Biochemist: Our target is the large subunit of a corrinoid/iron-sulfur protein from Bacillota, or possibly one domain of it. The site is a mostly helical surface, and the binder is a nanobody.

Target sequence: MYLNNIKLLFIQPCVAESKKIRFKAEFSSDVSNIMPYLNSVVKSGSYNSNMPSFTFKKDSRLINIYANDMTVAKAINETDAYSIMDFVKDLINETYDNKNSIEPNYEMRKKPSAFKIYSYLPKKNCKKCGETTCIAFASKLLTGVKTLNQCDVLEEEQYKEKLKSLNDLLELV

Starting nanobody: QLQLVESGGGLVQAGGSMRLSCAASRNIDKFVIGWHRQAPGKQRELVAKIGGFVTIYADSVKGRFTISRDNTKNTVYLQMNSLKVEDTAVYYCAARELNYEEEYWGQGTQVTVSS

The predicted pose of the binder on its target:
Amino acid sequence: MYLNNIKLLFIQPCVAESKKIRFKAEFSSDVSNIMPYLNSVVKSGSYNSNMPSFTFKKDSRLINIYANDMTVAKAINETDAYSIMDFVKDLINETYDNKNSIEPNYEMRKKPSAFKIYSYLPKKNCKKCGETTCIAFASKLLTGVKTLNQCDVLEEEQYKEKLKSLNDLLELV
Amino acid sequence: QLQLVESGGGLVQAGGSMRLSCAASRNIDKFVIGWHRQAPGKQRELVAKIGGFVTIYADSVKGRFTISRDNTKNTVYLQMNSLKVEDTAVYYCAARELNYEEEYWGQGTQVTVSS
């Protein structure tokens, strides 16, 4: 087993969402060499070979994997933190076990900008999705806080092609 | 202890399709589950396996076979399309819990592809 343990180092309230936490945890082993394989396994992730680091989202939590530790934003509570740590441990260990069958991917994926997403939205600013503007909704789509089905206007026939384009752009988020 | 029961095998013409099922006796969330096959006179070989994060296919079946899992039914499926005579074999379901070495095997199901 490549990672034997992940040790929780600290928990803090999130600045932007005080009901949620952020935390840091330490790996029992260096995972730098596994990151290109994680980049192949987790299609929505962002690999930075210079750090190195691998970043991805799981159910709105932002997970950052570094050589010897991880940080997570927007976790629900301490119980959720341990669940995420177990998930990351299983992900890393399963990826390591299969590395000889995985083609490593060294490509650094780029996410679309909020303005790119916004360009396909209806721009009605109707507030029915809970955001004050469609640009705010676009930003929340990129962070995973909102989903496309929360904009009812996008289901109108006139937006059929734009909705398809939005799904394609957000596939990696 | 885990029991595995295969179903869905039989006779099919070349170019046809077939779906195999592997039902597990308990929760499989932490298991890597796969299909192996043994053709007459050949060694048993991995066909496909599926874990929580990683799916692996043998080169000979890529693009034709699809493995999937339904953890709520404790079942793994192998959809086999564009079948060839060389796919004729006994197909076995096998499982291993992540981070453990013990393997569990089903009894096998015959798949026969006729020309």

How do they meet?

Structural biologist: Every structure and binding verdict here is computed from a modelled interface, not measured. Numbering runs sequentially along each chain, with no antibody scheme. All three binder CDR loops reach the target, around the helix bearing its acidic D90 and E94. We compare each variant with the incumbent, the best design so far.

Biochemist: Are G52Y in CDR2 and L98Y in CDR3 together likely to strengthen binding?

Structural biologist: No, they probably weaken it greatly. The backbone of G52 hydrogen-bonds to target E94, and L98 rests against target D90 and E94. With both tyrosines, the nanobody cannot be placed reliably. The rings may crowd the helix, but neither can be blamed individually.

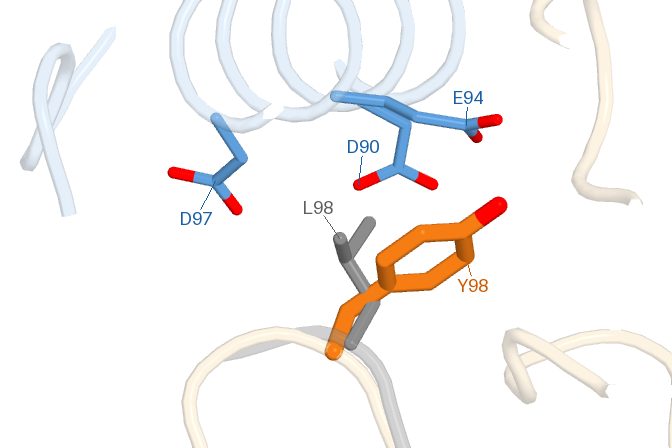
L98Y is overlaid on the earlier design's pose near target D90, E94 and D97, with the old side chain gray, the new one orange and target residues blue. The close-ups each come from a single predicted structure, whose polar contacts are dashed; the text counts only contacts that most of the models share.

Biochemist: Does the G51R variant, in CDR2, enhance binding?

Structural biologist: No, predicted binding falls sharply. G51 only grazes target E94, and the arginine variant has no trustworthy pose. A positive charge might seem suited to this acidic patch, but I suspect there is too little room for so long a side chain.

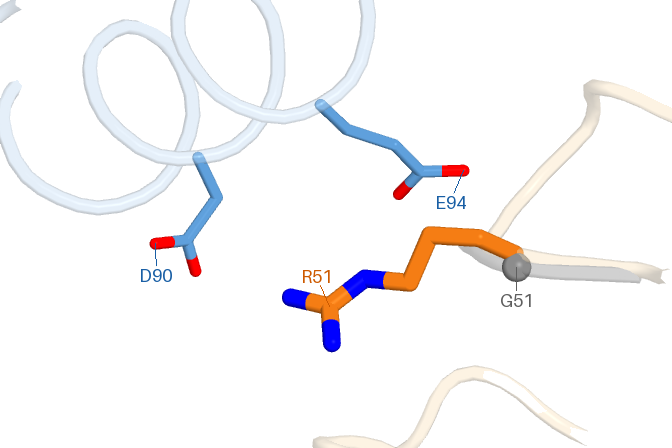
G51R is overlaid on the earlier design's pose, with target D90 and E94.

Biochemist: Does N99Y, in CDR3, strengthen the hold on the target?

Structural biologist: Yes, it is predicted to. N99 touches only target M1. Tyrosine keeps that contact, lies against target D90 and N93, and hydrogen-bonds to both. Its longer, polar-tipped side chain apparently spans a gap that asparagine cannot. This variant becomes the incumbent.

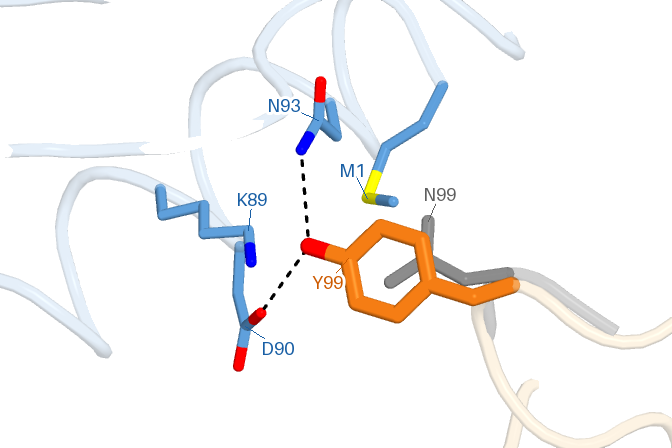
N99Y is shown with target M1, K89, D90 and N93.

Biochemist: What's Y99F likely to do to binding?

Structural biologist: Likely diminish it severely. Phenylalanine keeps the ring but lacks the hydroxyl that lets Y99 hydrogen-bond to target D90 and N93. No dependable pose emerges, so I can only infer that the polar tip matters and the ring alone is insufficient. Y99 stays.

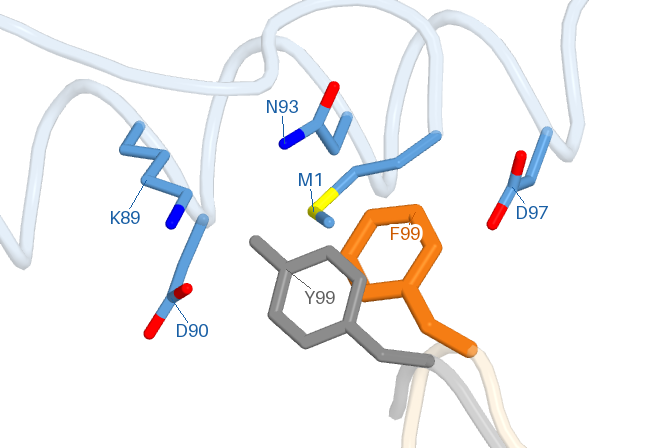
Y99F is overlaid on the earlier design's pose, near target M1, D90 and N93.

Biochemist: Is F53W, in CDR2, likely to strengthen binding?

Structural biologist: No, it is probably neutral. F53 nestles against target F87, D90, L91 and E94. Tryptophan keeps F87, L91 and the backbone hydrogen bond to E94, trading the other packing for target V42, F56 and K58. Binder I56 also picks up target N98. The gains and losses seem to cancel, so F53 stays.

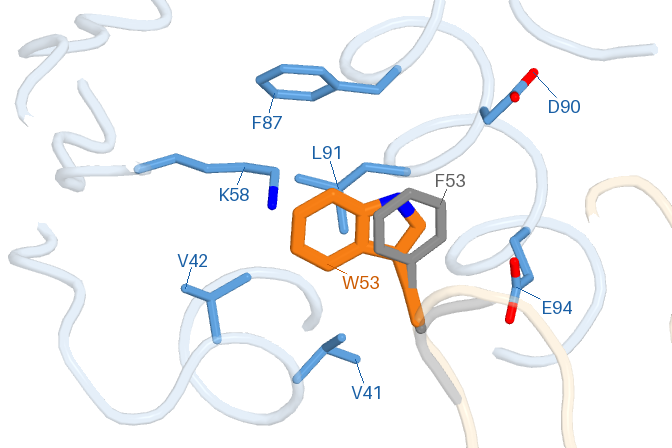
F53W is shown among target V42, K58, F87, L91 and E94.

Biochemist: Does combining L98I with the reversion Y99N enhance binding?

Structural biologist: No, it greatly reduces predicted binding. Binder residue 98 shifts from target D90 to N93 and E94, while residue 99 loses its hydrogen bonds and keeps only target M1. Binder V32 gains contact with target E94, and binder V54 leaves target N98. Losing the tyrosine plausibly hurts, though this pair cannot separate the substitutions.

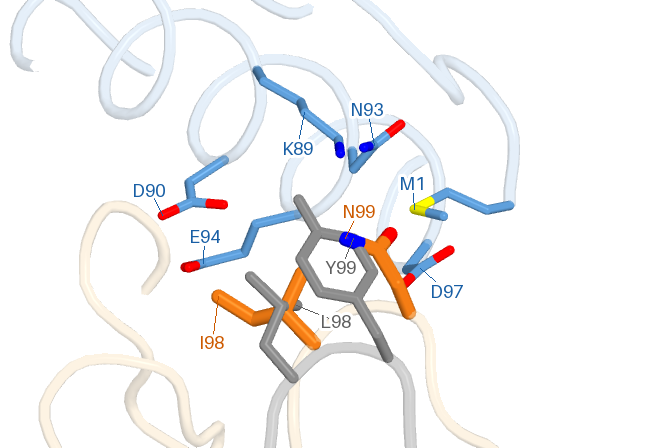
L98I and Y99N are shown with target M1, D90, N93 and E94.

Biochemist: Do G52I and V54I, both in CDR2, strengthen the hold?

Structural biologist: Yes, the modelled hold is stronger. I52 adds packing against target D90, where glycine has no side chain to offer. I54 keeps target V41, E94 and N98 and exchanges I102 for T95. Both backbones still hydrogen-bond to E94. The added nonpolar bulk may fill space along the helix, but neither substitution earns the credit alone. Both join the incumbent.

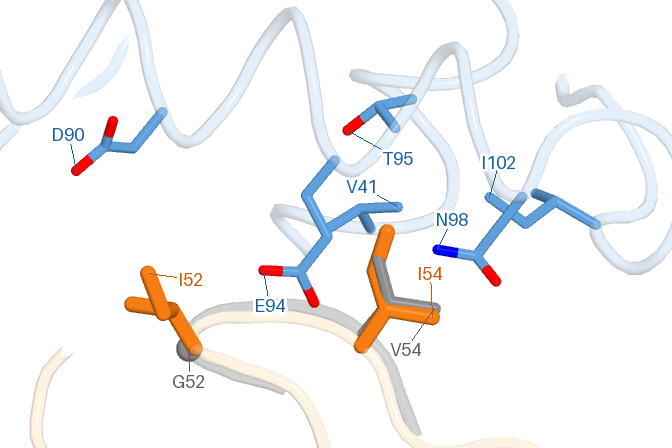
G52I and V54I are shown with target V41, D90, E94, T95, N98 and I102.

Biochemist: What's K30R, in CDR1, likely to do?

Structural biologist: Likely nothing much. Lysine and arginine each form a salt bridge with target D90, so either positive group appears to serve. K30 is retained.

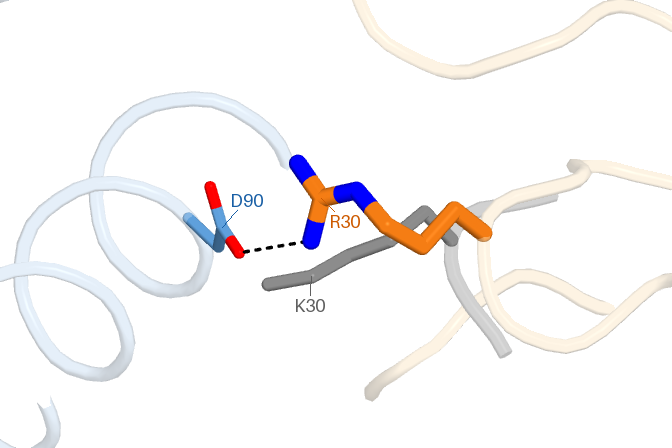
K30R is shown beside target D90.

Biochemist: Is I52L likely to strengthen binding?

Structural biologist: No, it is probably neutral. Leucine reproduces both the packing against target D90 and the backbone hydrogen bond to target E94. Where the side chain branches seems to matter little here, and I52 stays.

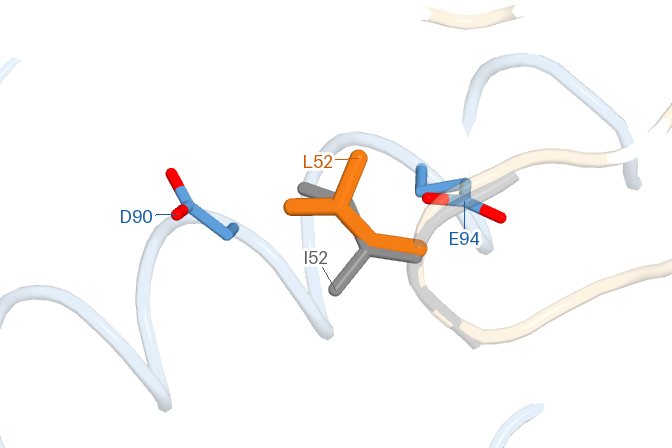
I52L is shown with target D90 and E94.

Biochemist: Does the I52D variant enhance binding?

Structural biologist: No, it is expected to reduce it. Aspartate keeps the backbone hydrogen bond, but gives up the packing against target D90 and puts a negative charge close to target E94. Binder I54 also loses target T95, and Y99 no longer lies against D90. New contacts from binder V32, K49 and L98 apparently fail to offset the likely repulsion and lost packing.

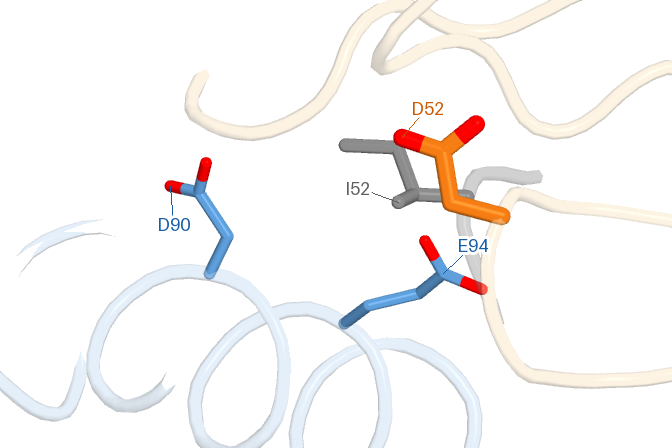
I52D is shown with target D90 and E94.

Biochemist: Does I56V, in CDR2, tighten the hold?

Structural biologist: No, predicted binding stays roughly where it is. Valine still reaches target S101, which suggests that isoleucine's extra carbon adds little. The incumbent keeps I56.

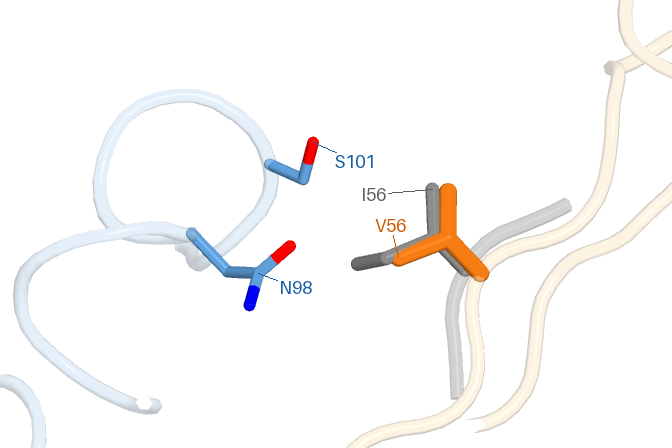
I56V is shown with target N98 and S101.

Biochemist: What are I52R and F53L together likely to do?

Structural biologist: Likely diminish binding a great deal. R52 keeps isoleucine's contacts and adds salt bridges to target D86 and D90. Binder K30 also bridges to D86, and binder I56 meets target N98. L53, however, retains only target F87 and L91, losing its packing against D90 and E94 and its backbone hydrogen bond. Whichever substitution is responsible, extra salt bridges do not guarantee a better prediction.

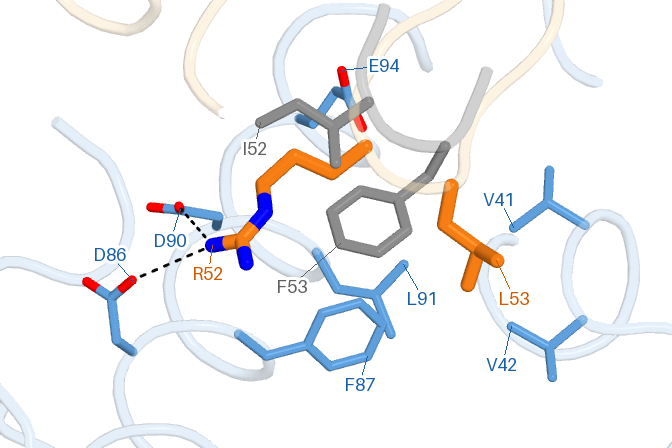
I52R and F53L are shown with target D86, F87, D90, L91 and E94.

Biochemist: Is L98I on its own likely to strengthen binding?

Structural biologist: Yes, likely. L98 leans on target D90, whereas isoleucine only brushes it, and neighbouring Y99 gains contact with target K89. The benefit may be indirect, with the beta-branched residue letting the tyrosine settle better. It also points to Y99N as the likelier problem in their earlier pairing, although CDR2 has changed since. I98 joins the incumbent.

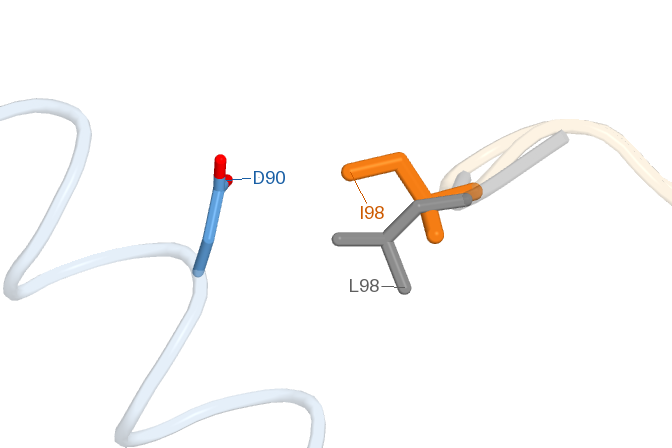
L98I is shown beside target D90.

Biochemist: Does F53L alone enhance binding?

Structural biologist: No, computed binding drops steeply. Leucine keeps target F87 and L91 and the backbone hydrogen bond, but no longer presses against D90 and E94. Binder I54 loses target N98, and Y99 loses target K89. A broad ring may help seat the whole interface, and its removal could be enough to explain the result with I52R.

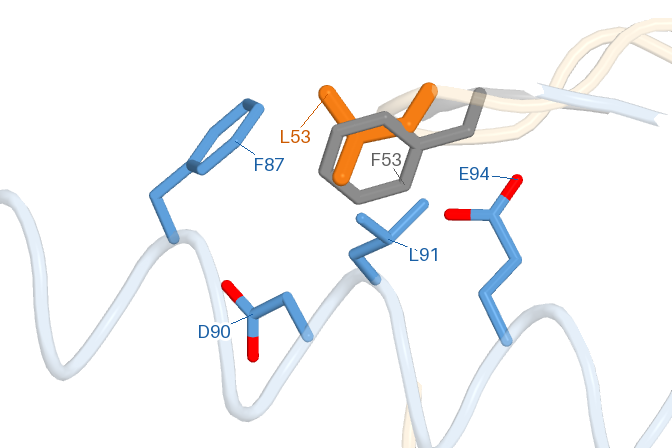
F53L is shown with target F87, D90, L91 and E94.

Biochemist: Does F53T strengthen the hold?

Structural biologist: No, the predicted hold gets much weaker. Threonine still touches target F87, D90 and L91, keeps the backbone bond to E94, and replaces packing there with another hydrogen bond. Binder I52 and I98 even gain contacts. But I54 loses its backbone bond to target E94 and its contact with T95, and Y99 loses target K89. I infer that a small polar group cannot stand in for the aromatic ring.

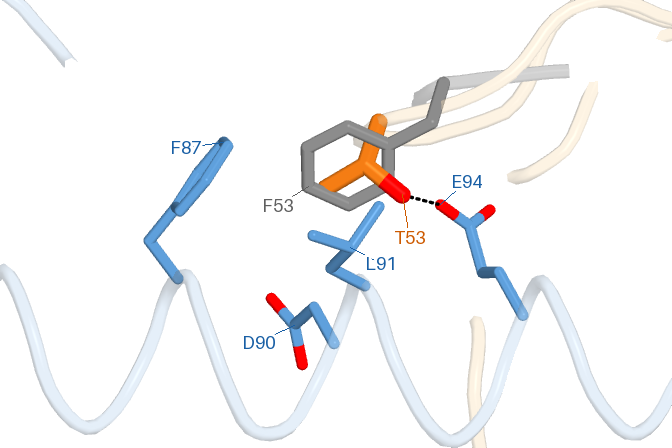
F53T is shown with target F87, D90, L91 and E94.

Biochemist: Which design comes out best overall?

Structural biologist: The one carrying G52I, V54I, L98I and N99Y. It is predicted to bind far better than the starting nanobody, and its interface is modelled with confidence.

Final nanobody: QLQLVESGGGLVQAGGSMRLSCAASRNIDKFVIGWHRQAPGKQRELVAKIGIFITIYADSVKGRFTISRDNTKNTVYLQMNSLKVEDTAVYYCAAREIYYEEEYWGQGTQVTVSS

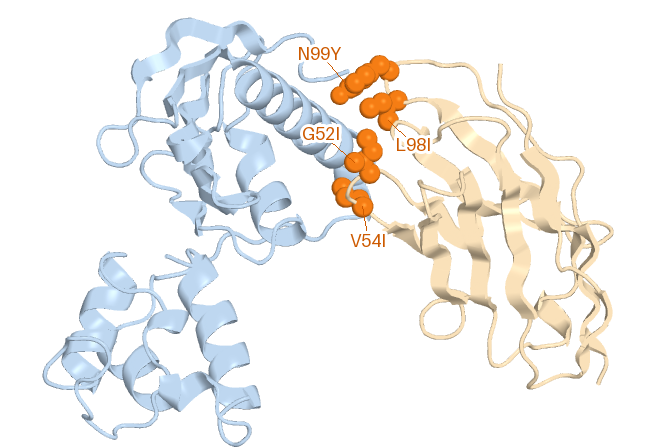
The whole final complex is shown with the target pale blue, the binder pale orange and the side chains that differ from the start as orange spheres.

Biochemist: So what does this target want from a binder?

Structural biologist: The predictions favor a CDR2 whose backbone at positions 52 to 54 hydrogen-bonds to target E94, with hydrophobic side chains around it. Binder position 53 needs an aromatic ring against target F87 and L91, either phenylalanine or tryptophan. Isoleucines at 52 and 54 are favored as a pair, and leucine does about as well at 52.

In CDR3, they favor tyrosine at 99, hydrogen-bonding to target D90 and N93, with isoleucine beside it at 98. Around this core, lysine or arginine at binder position 30 pairs with target D90, and isoleucine or valine at 56 meets target S101. Binder K49 hydrogen-bonds to target N98, though no variant tests it.

They disfavor leucine or threonine at 53, phenylalanine or asparagine at 99, aspartate at 52, arginine at 51, and tyrosines at 52 and 98 together. Acidic as this helix is, the modelled gains come with well-fitted packing and hydrogen bonds, and neither variant that adds positive charge improves on its incumbent.